# Varying a minibinder against a nematode MoaC domain

This site asks a binder to cover a nonpolar stripe of valine, isoleucine and leucine along a helix while accommodating the charged side chains around it. The target is a molybdopterin cofactor biosynthesis C (MoaC) domain-containing protein from Tylenchoidea, and the binder has 66 residues, with an N-terminal loop leading into two helices. All structures and outcomes here are computed, with nothing measured in a lab.

Target sequence: MVDVGSKPPSFERIAIAKAIINFPVGILDNLLENKNKKGDIFAVSRIAGILAAKQTFQLIPLCHQIPLTSIRIYFKIDRPNNKIIVLSRAKAVEAKTGVEMEAMVGCSLAALTIYDMTKSASLGIKIESIELLGKKGGKRDFGQTEIEENEEEEFI

Starting binder: DEFERIDSVDYKPLIKLARRLKRRIKASGDADSAANRAGLRTLDWALRILIARYREEQAAADADSN

Structure prediction before any mutation:
């Protein structure tokens, strides 16, 4: 008889996605001069990204609802290259499908929110790329699925 | 900054955070800037969705309890 009180170990699905926002020369530096405005841009964009990741099944028609156990949005300012880098790490336990789309949607909507809050500064601001960096827990693992503690210190 | 590194999947903490951020932006000296107006619109939309989903979650929990 199967012991229903002794369940199998949890099965984790993890994914990280990246979005890159490109700014015309001079625009990013101007935006970052006001420390309070800078922090508010990232804070609002983080909330938008988290909400979007949780609602992915309503946004991507072929995605099923996945109860995320973790969603984290990270920002890094790359001043020399006039970029903001957005990472999204999604995790779910005992999910039947991966969380690649949740990670992709999370960083995408955070990036779009940065764009929306900054577009008055220039029409030349663009989302340069959105890509999956890695996934874990499915049929085949791929790429980066963790952000190391020392690397995390470099992100907002 | 209290708004950095937020890792919450629950609706209620997100609602509280969005409300606090909205209050901070409104209290700032440049609340009427294009960036802050866009941020406030985003928070208003996020709050509507978050509150609706929270209410659905509570209603489902009440039905399961009955």
């Amino acid at each position: 008889m199967v012991d229903v009180g002794s369940k199998p170990p949890s099965f984790e699905r993890i994914a990280i996605a990246k979005a890159i926002i490109n700014f015309p020369v001079g625009i990013l530096d101007n935006l970052l001069e006001n420390k309070n405005k800078k922090g508010d841009i990232f804070a609002v964009s983080r909330i938008a990204g988290i909400l979007a990741a949780k609602q992915t099944f309503q946004l991507i028609p072929l995605c099923h609802q996945i109860p995320l156990t973790s969603i984290r949005i990270y920002f890094k300012i790359d001043r020399p290259n006039n970029k903001i880098i957005v990472l999204s790490r999604a995790k779910a336990v005992e999910a039947k499908t991966g969380v690649e789309m949740e990670a992709m949607v999370g960083c995408s909507l955070a990036a779009l929110t940065i764009y929306d809050m900054t577009k008055s500064a220039s029409l030349g601001i663009k989302i340069e790329s959105i890509e999956l960096l890695g996934k874990k827990g499915g049929k085949r693992d791929f790429g980066q699925t963790e952000i190391e503690e020392n690397e995390e210190e470099e992100f907002i | 900054d209290e708004f950095e590194r937020i890792d919450s999947v629950d609706y209620k903490p997100l609602i509280k955070l969005a409300r606090r951020l909205k209050r901070r932006i409104k209290a700032s000296g440049d609340a009427d800037s294009a960036a802050n107006r866009a941020g406030l619109r985003t928070l208003d939309w996020a709050l509507r969705i978050l509150i609706a989903r929270y209410r659905e979650e509570q209603a489902a929990a009440d039905a399961d309890s009955n």

## 1. A35W

Predicted binding to the target after A35W is reduced. Binder A35, on helix 2, only grazes target K37 and M117, whereas tryptophan lies against both and reaches L31, I41 and T118. Elsewhere, binder F3 loses its backbone hydrogen bond to target R46, so fitting the ring may shift the binder. The change is dropped.

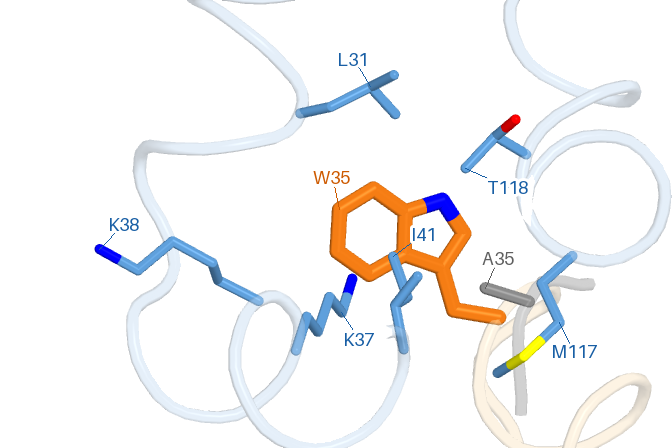
A35W, with the old side chain gray, the new one orange, and target L31, K37, I41, M117 and T118 blue. In every panel, a dashed line is a polar contact in that particular model; the text follows the consensus of the predictions, so the two can differ.

## 2. V9R/A35E

With V9R/A35E, the modelled association deteriorates sharply, leaving no reliable bound structure. Binder V9, in the N-terminal loop, rests against target L68, T69 and S70, and its backbone hydrogen-bonds to target K54. Arginine may fit poorly beside that lysine, or glutamate beside target M117. Neither is kept.

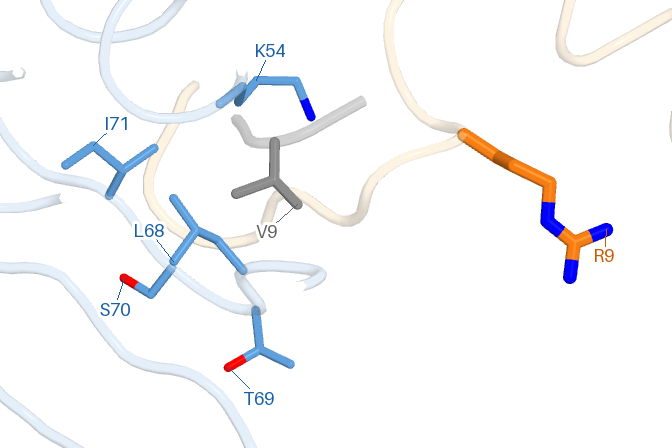
V9R laid onto the earlier design's pose, near target K54 and L68 to I71.

## 3. L14A/T42I

Versus the best design so far, still the starting one, L14A/T42I is predicted to bind far worse. Binder L14 on helix 1 covers target I50, and binder T42 on helix 2 meets target V44. Alanine removes nonpolar surface and isoleucine adds bulk. Either could be why the variant cannot be placed reliably.

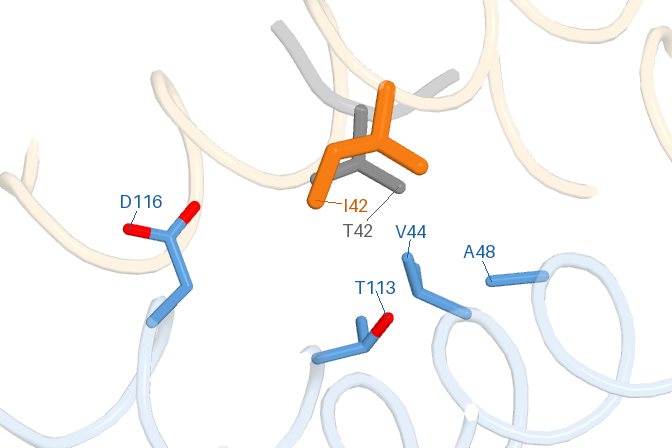
T42I among target V44, A48, T113 and D116.

## 4. L43F/I49V

Computed binding after L43F/I49V is greatly reduced, with no dependable docking. The original helix 2 residues sit on the nonpolar stripe, L43 against target V44 and I49 against target L51. A rigid ring may crowd the first contact, or the shorter valine may loosen the second.

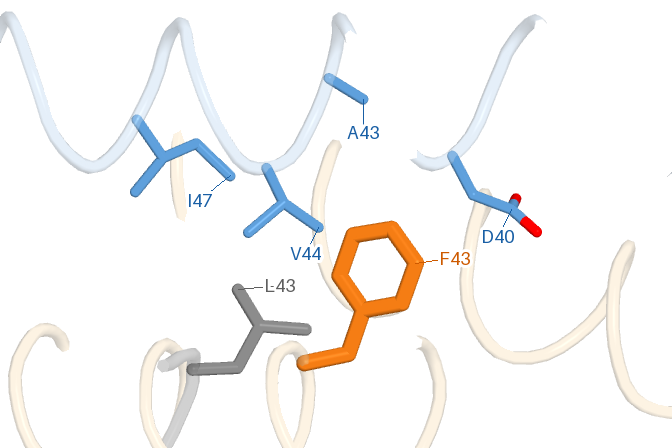
L43F beside target D40, A43, V44 and I47.

## 5. L21M

With L21M, the predicted association deteriorates severely. Binder L21, on helix 1, nestles against target A43 and V44, but with methionine the binder's placement becomes uncertain. Both side chains are nonpolar and similar in size, which suggests that leucine's branched shape matters.

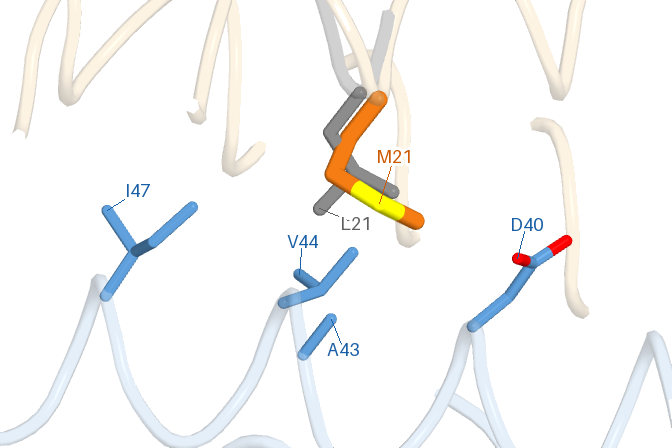
L21M facing target D40, A43, V44 and I47.

## 6. L21G

Versus the best design so far, L21G is expected to bind far worse, and no trustworthy complex emerges. Glycine has no side chain to cover target A43 and V44, and its flexibility may also weaken helix 1.

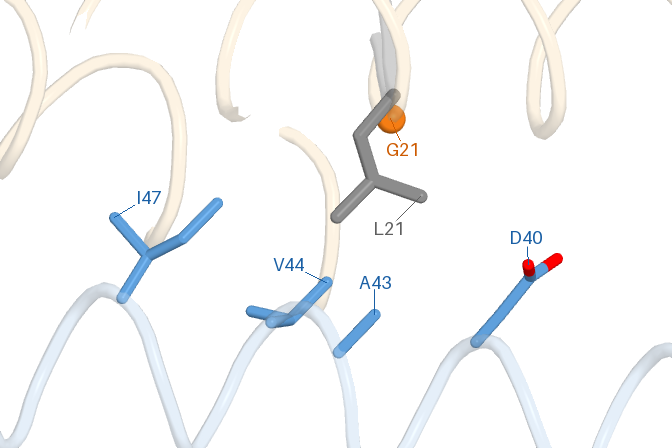
L21G superimposed on the earlier design's pose, by target D40, A43, V44 and I47.

## 7. A34Y/G39R

Predicted binding after A34Y/G39R falls steeply. On helix 2, binder A34 skims target S120, and binder G39 lies just within reach of target V44 and M117. There may be too little room for one or both large replacements, though the variant's structure is too uncertain to confirm this.

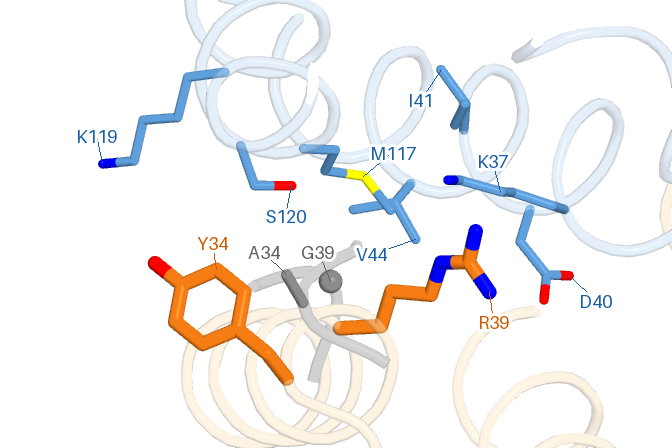
A34Y and G39R with target K37, D40, V44, M117 and S120.

## 8. L21R

With L21R, the computed association deteriorates greatly and has no well-defined geometry. Arginine could in principle pair with nearby target D40, but a long, charged side chain probably suits nonpolar target A43 and V44 poorly. The starting design remains the best so far.

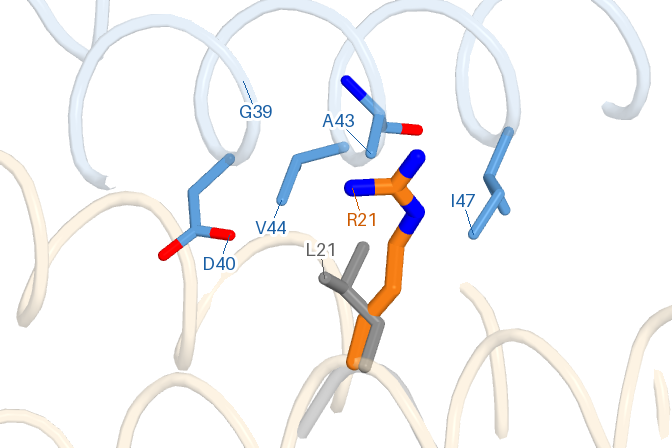
L21R laid onto the earlier design's pose, near target D40, A43, V44 and I47.

## 9. E4N

Versus the best design so far, E4N is predicted to bind far better. In the binder's N-terminal loop, E4 only brushes target R46, while N4 hydrogen-bonds to it through the backbone. Such a bond needs no particular side chain, so it may not explain the gain. Perhaps the small, neutral asparagine favors a loop shape that suits the target. E4N is carried forward.

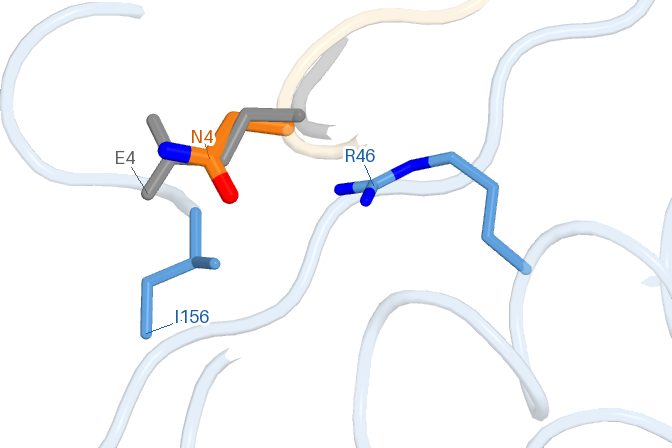
E4N beside target R46 and I156.

## 10. L43W/I49L

Modelled binding after L43W/I49L is greatly reduced, with no convincing placement. Binder L43 and I49 normally meet target V44 and L51. A second aromatic ring faring badly at position 43 suggests limited space, but both variants also change position 49, so the cause stays open.

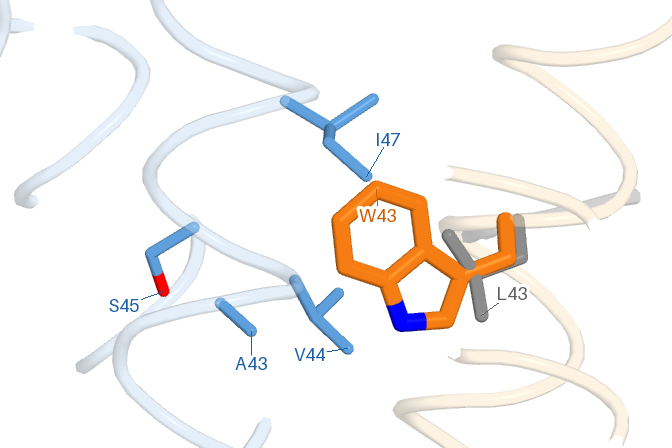
L43W set onto the earlier design's pose, with target A43, V44, S45 and I47.

## 11. N4E/L14M

With N4E/L14M, the predicted association deteriorates sharply. Binder M14 still covers target I50, and E4 here keeps the backbone bond to target R46, so the contacts do not explain the loss. Undoing E4N could be enough, leaving the effect of methionine unknown. N4 and L14 stay.

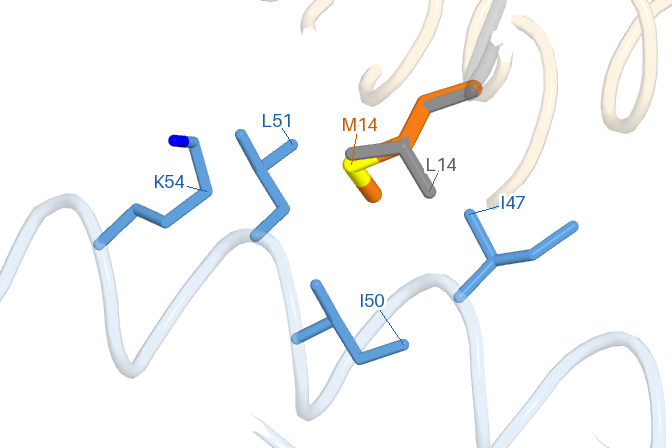
L14M among target I47, I50, L51 and K54.

## 12. L43A/L50F

Versus the best design so far, L43A/L50F is computed to bind far worse. Alanine gives up the contact with target V44, while phenylalanine, further along helix 2, keeps target L51 and adds I47. On helix 1, binder L14 gains target K54, L21 gains target I47, and I25 leaves target D40. A gap at one position or extra bulk at the other may reseat the helices unfavorably.

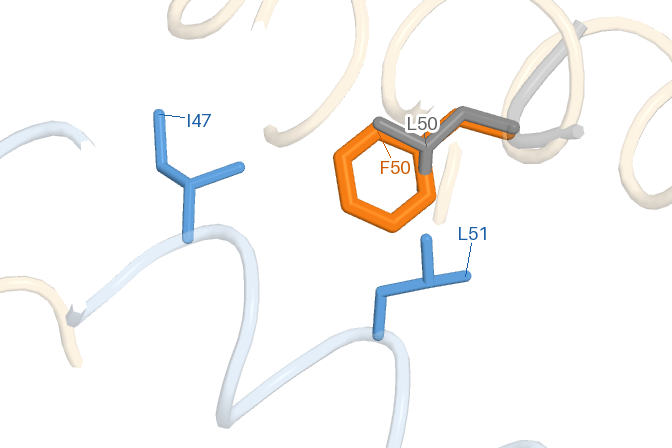
L50F against target I47 and L51.

## 13. V9T/R53E

Predicted binding after V9T/R53E is reduced. Binder T9 keeps the backbone bond to target K54 and adds a hydrogen bond to the backbone of target L68, but loses contact with I71. On helix 2, E53 forfeits arginine's hydrogen bond to target Q58 and only grazes Q55 and Q58. Either loss could contribute, and neither change is kept.

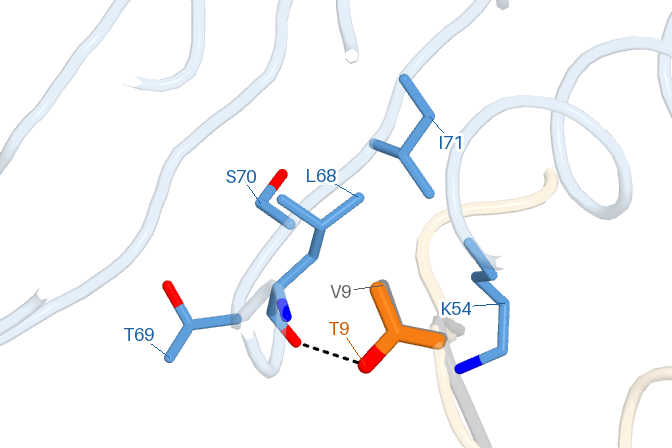
V9T with target K54 and L68 to I71.

## 14. S8T/A34P

With S8T/A34P, the modelled association improves. Binder P34 settles against target S120, which alanine scarcely reaches, and proline is often well tolerated near the start of a helix. In the loop, T8 touches target I50 as lightly as serine does, but nearby binder I6 gains target I47. Either change could be responsible, and both are carried forward with E4N.

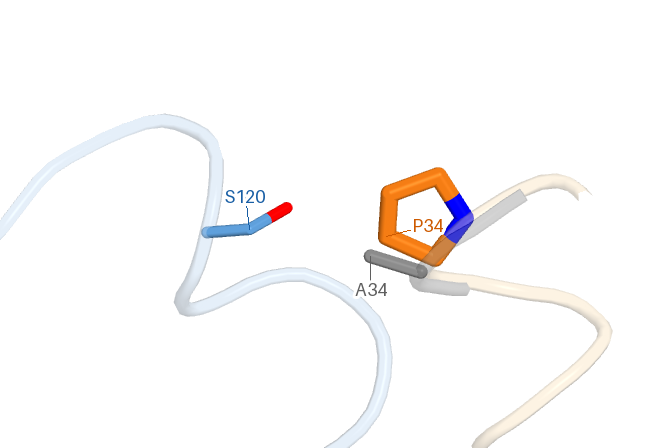
A34P next to target S120.

## 15. N4W

Versus the best design so far, N4W is predicted to bind far worse. Tryptophan keeps the backbone bond to target R46 and adds contact with target A43, while binder A38 and I49 gain target D116 and Q55, respectively. However, binder F3 loses its backbone bond to R46, and binder I6 leaves target R46 and I47. The ring appears to displace its loop neighbors, and N4 stays.

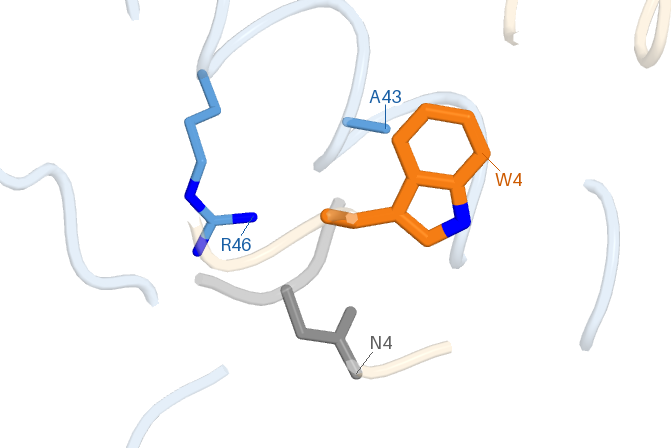
N4W beside target A43 and R46.

## 16. V9T/N36S

Computed binding after V9T/N36S is essentially unchanged. Binder T9 again bonds to the backbone of target L68, this time losing packing against L68 and T69. On helix 2, N36 hardly reaches target D40, whereas S36 hydrogen-bonds to target K37. Binder A35 and A38 also gain target K37 and D116.

The new contacts bring no net benefit, so neither change is kept. The result hints that R53E is the costly change in variant 13, although the backgrounds differ.

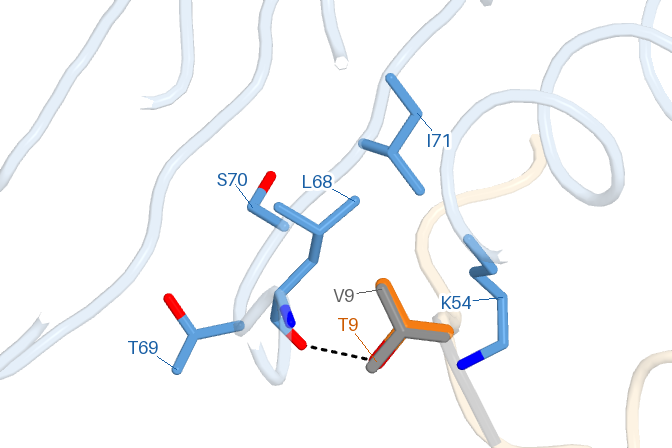
V9T near target K54, L68, T69, S70 and I71.

## 17. L21K

With L21K, the predicted association deteriorates severely, and no reliable complex forms. Like arginine, lysine brings a charge to where leucine covers target A43 and V44. Together with the methionine and glycine variants, this suggests that the spot needs both nonpolar character and leucine's shape.

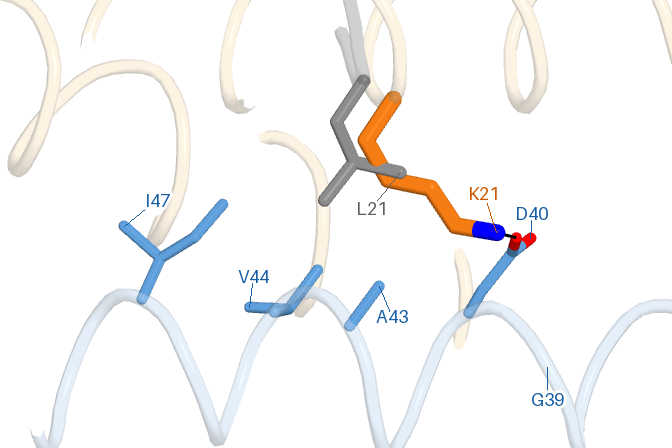
L21K facing target G39, D40, A43, V44 and I47.

## 18. N36S/R53M

Versus the best design so far, N36S/R53M is expected to bind about equally well. Binder S36 makes no lasting contact this time, and M53 trades the hydrogen bond to target Q58 for packing against target Q55. Binder I49 also gains Q55, and binder A38 gains target D116. The added packing may offset the lost bond. Neither change is adopted.

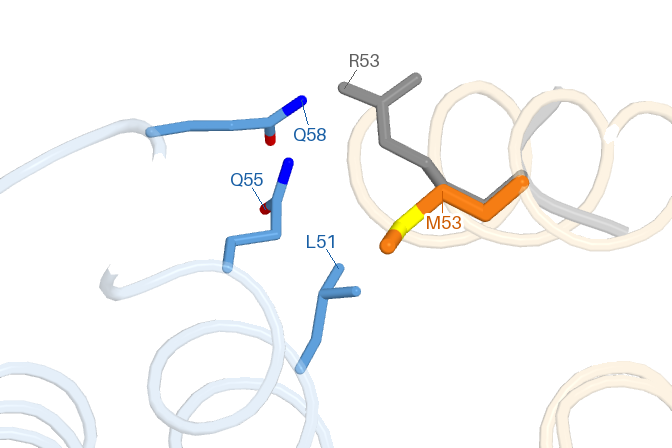
R53M with target L51, Q55 and Q58.

## 19. K26E

Predicted binding after K26E is about the same. Neither side chain at this helix 1 position engages the target consistently, which probably explains why reversing the charge matters so little. Binder K26 stays.

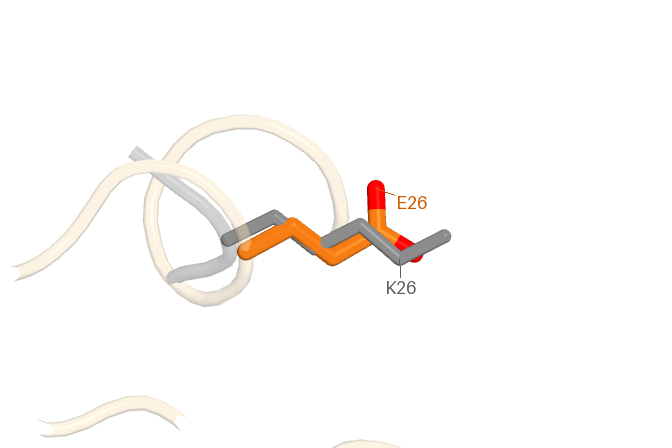
K26E, with no target residue close enough to be drawn.

## The best design and what this target wants

The best design overall is variant 14, which carries E4N/S8T/A34P and is predicted to bind far better than the start.

Final binder: DEFNRIDTVDYKPLIKLARRLKRRIKASGDADSPANRAGLRTLDWALRILIARYREEQAAADADSN

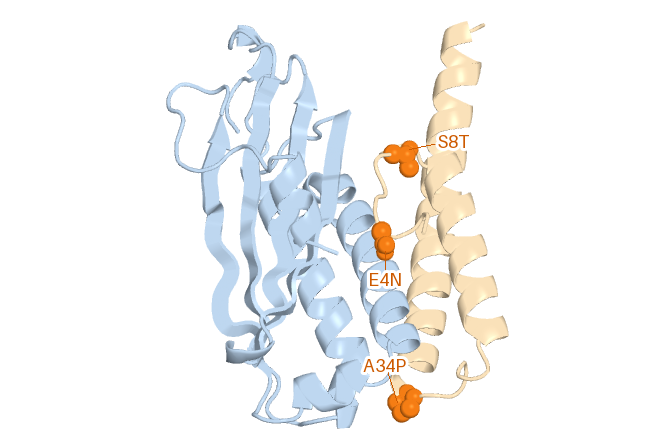
The final complex, with the target pale blue, the binder pale orange and the side chains changed by E4N/S8T/A34P as orange spheres.

The predictions favor closely fitted, mostly aliphatic side chains over the target's nonpolar stripe: binder L21 on target A43 and V44, T42 and L43 on target V44, L14 on target I50, and I49 and L50 on target L51. The case for leucine is clearest at position 21, since the others are changed only in pairs.

In the binder's loop, they favor asparagine over glutamate or tryptophan at position 4, with F3 and I6 seated near target R46 and a small branched residue at position 9. Binder R5, D7 and R24 form salt bridges with target E152, R72 and D40, though their contribution is untested. Threonine at 8 and proline at 34 are favored as a pair, while position 26 accepts either charge and position 53 appears to accept arginine or methionine.

The predictions argue against replacing binder L21 or placing tryptophan at 4 or 35. Less certainly, they also disfavor large side chains at binder positions 34 and 39 and any resizing of the residues over the stripe. Extra contacts at one position seem to be worth little when they cost the binder those it already has.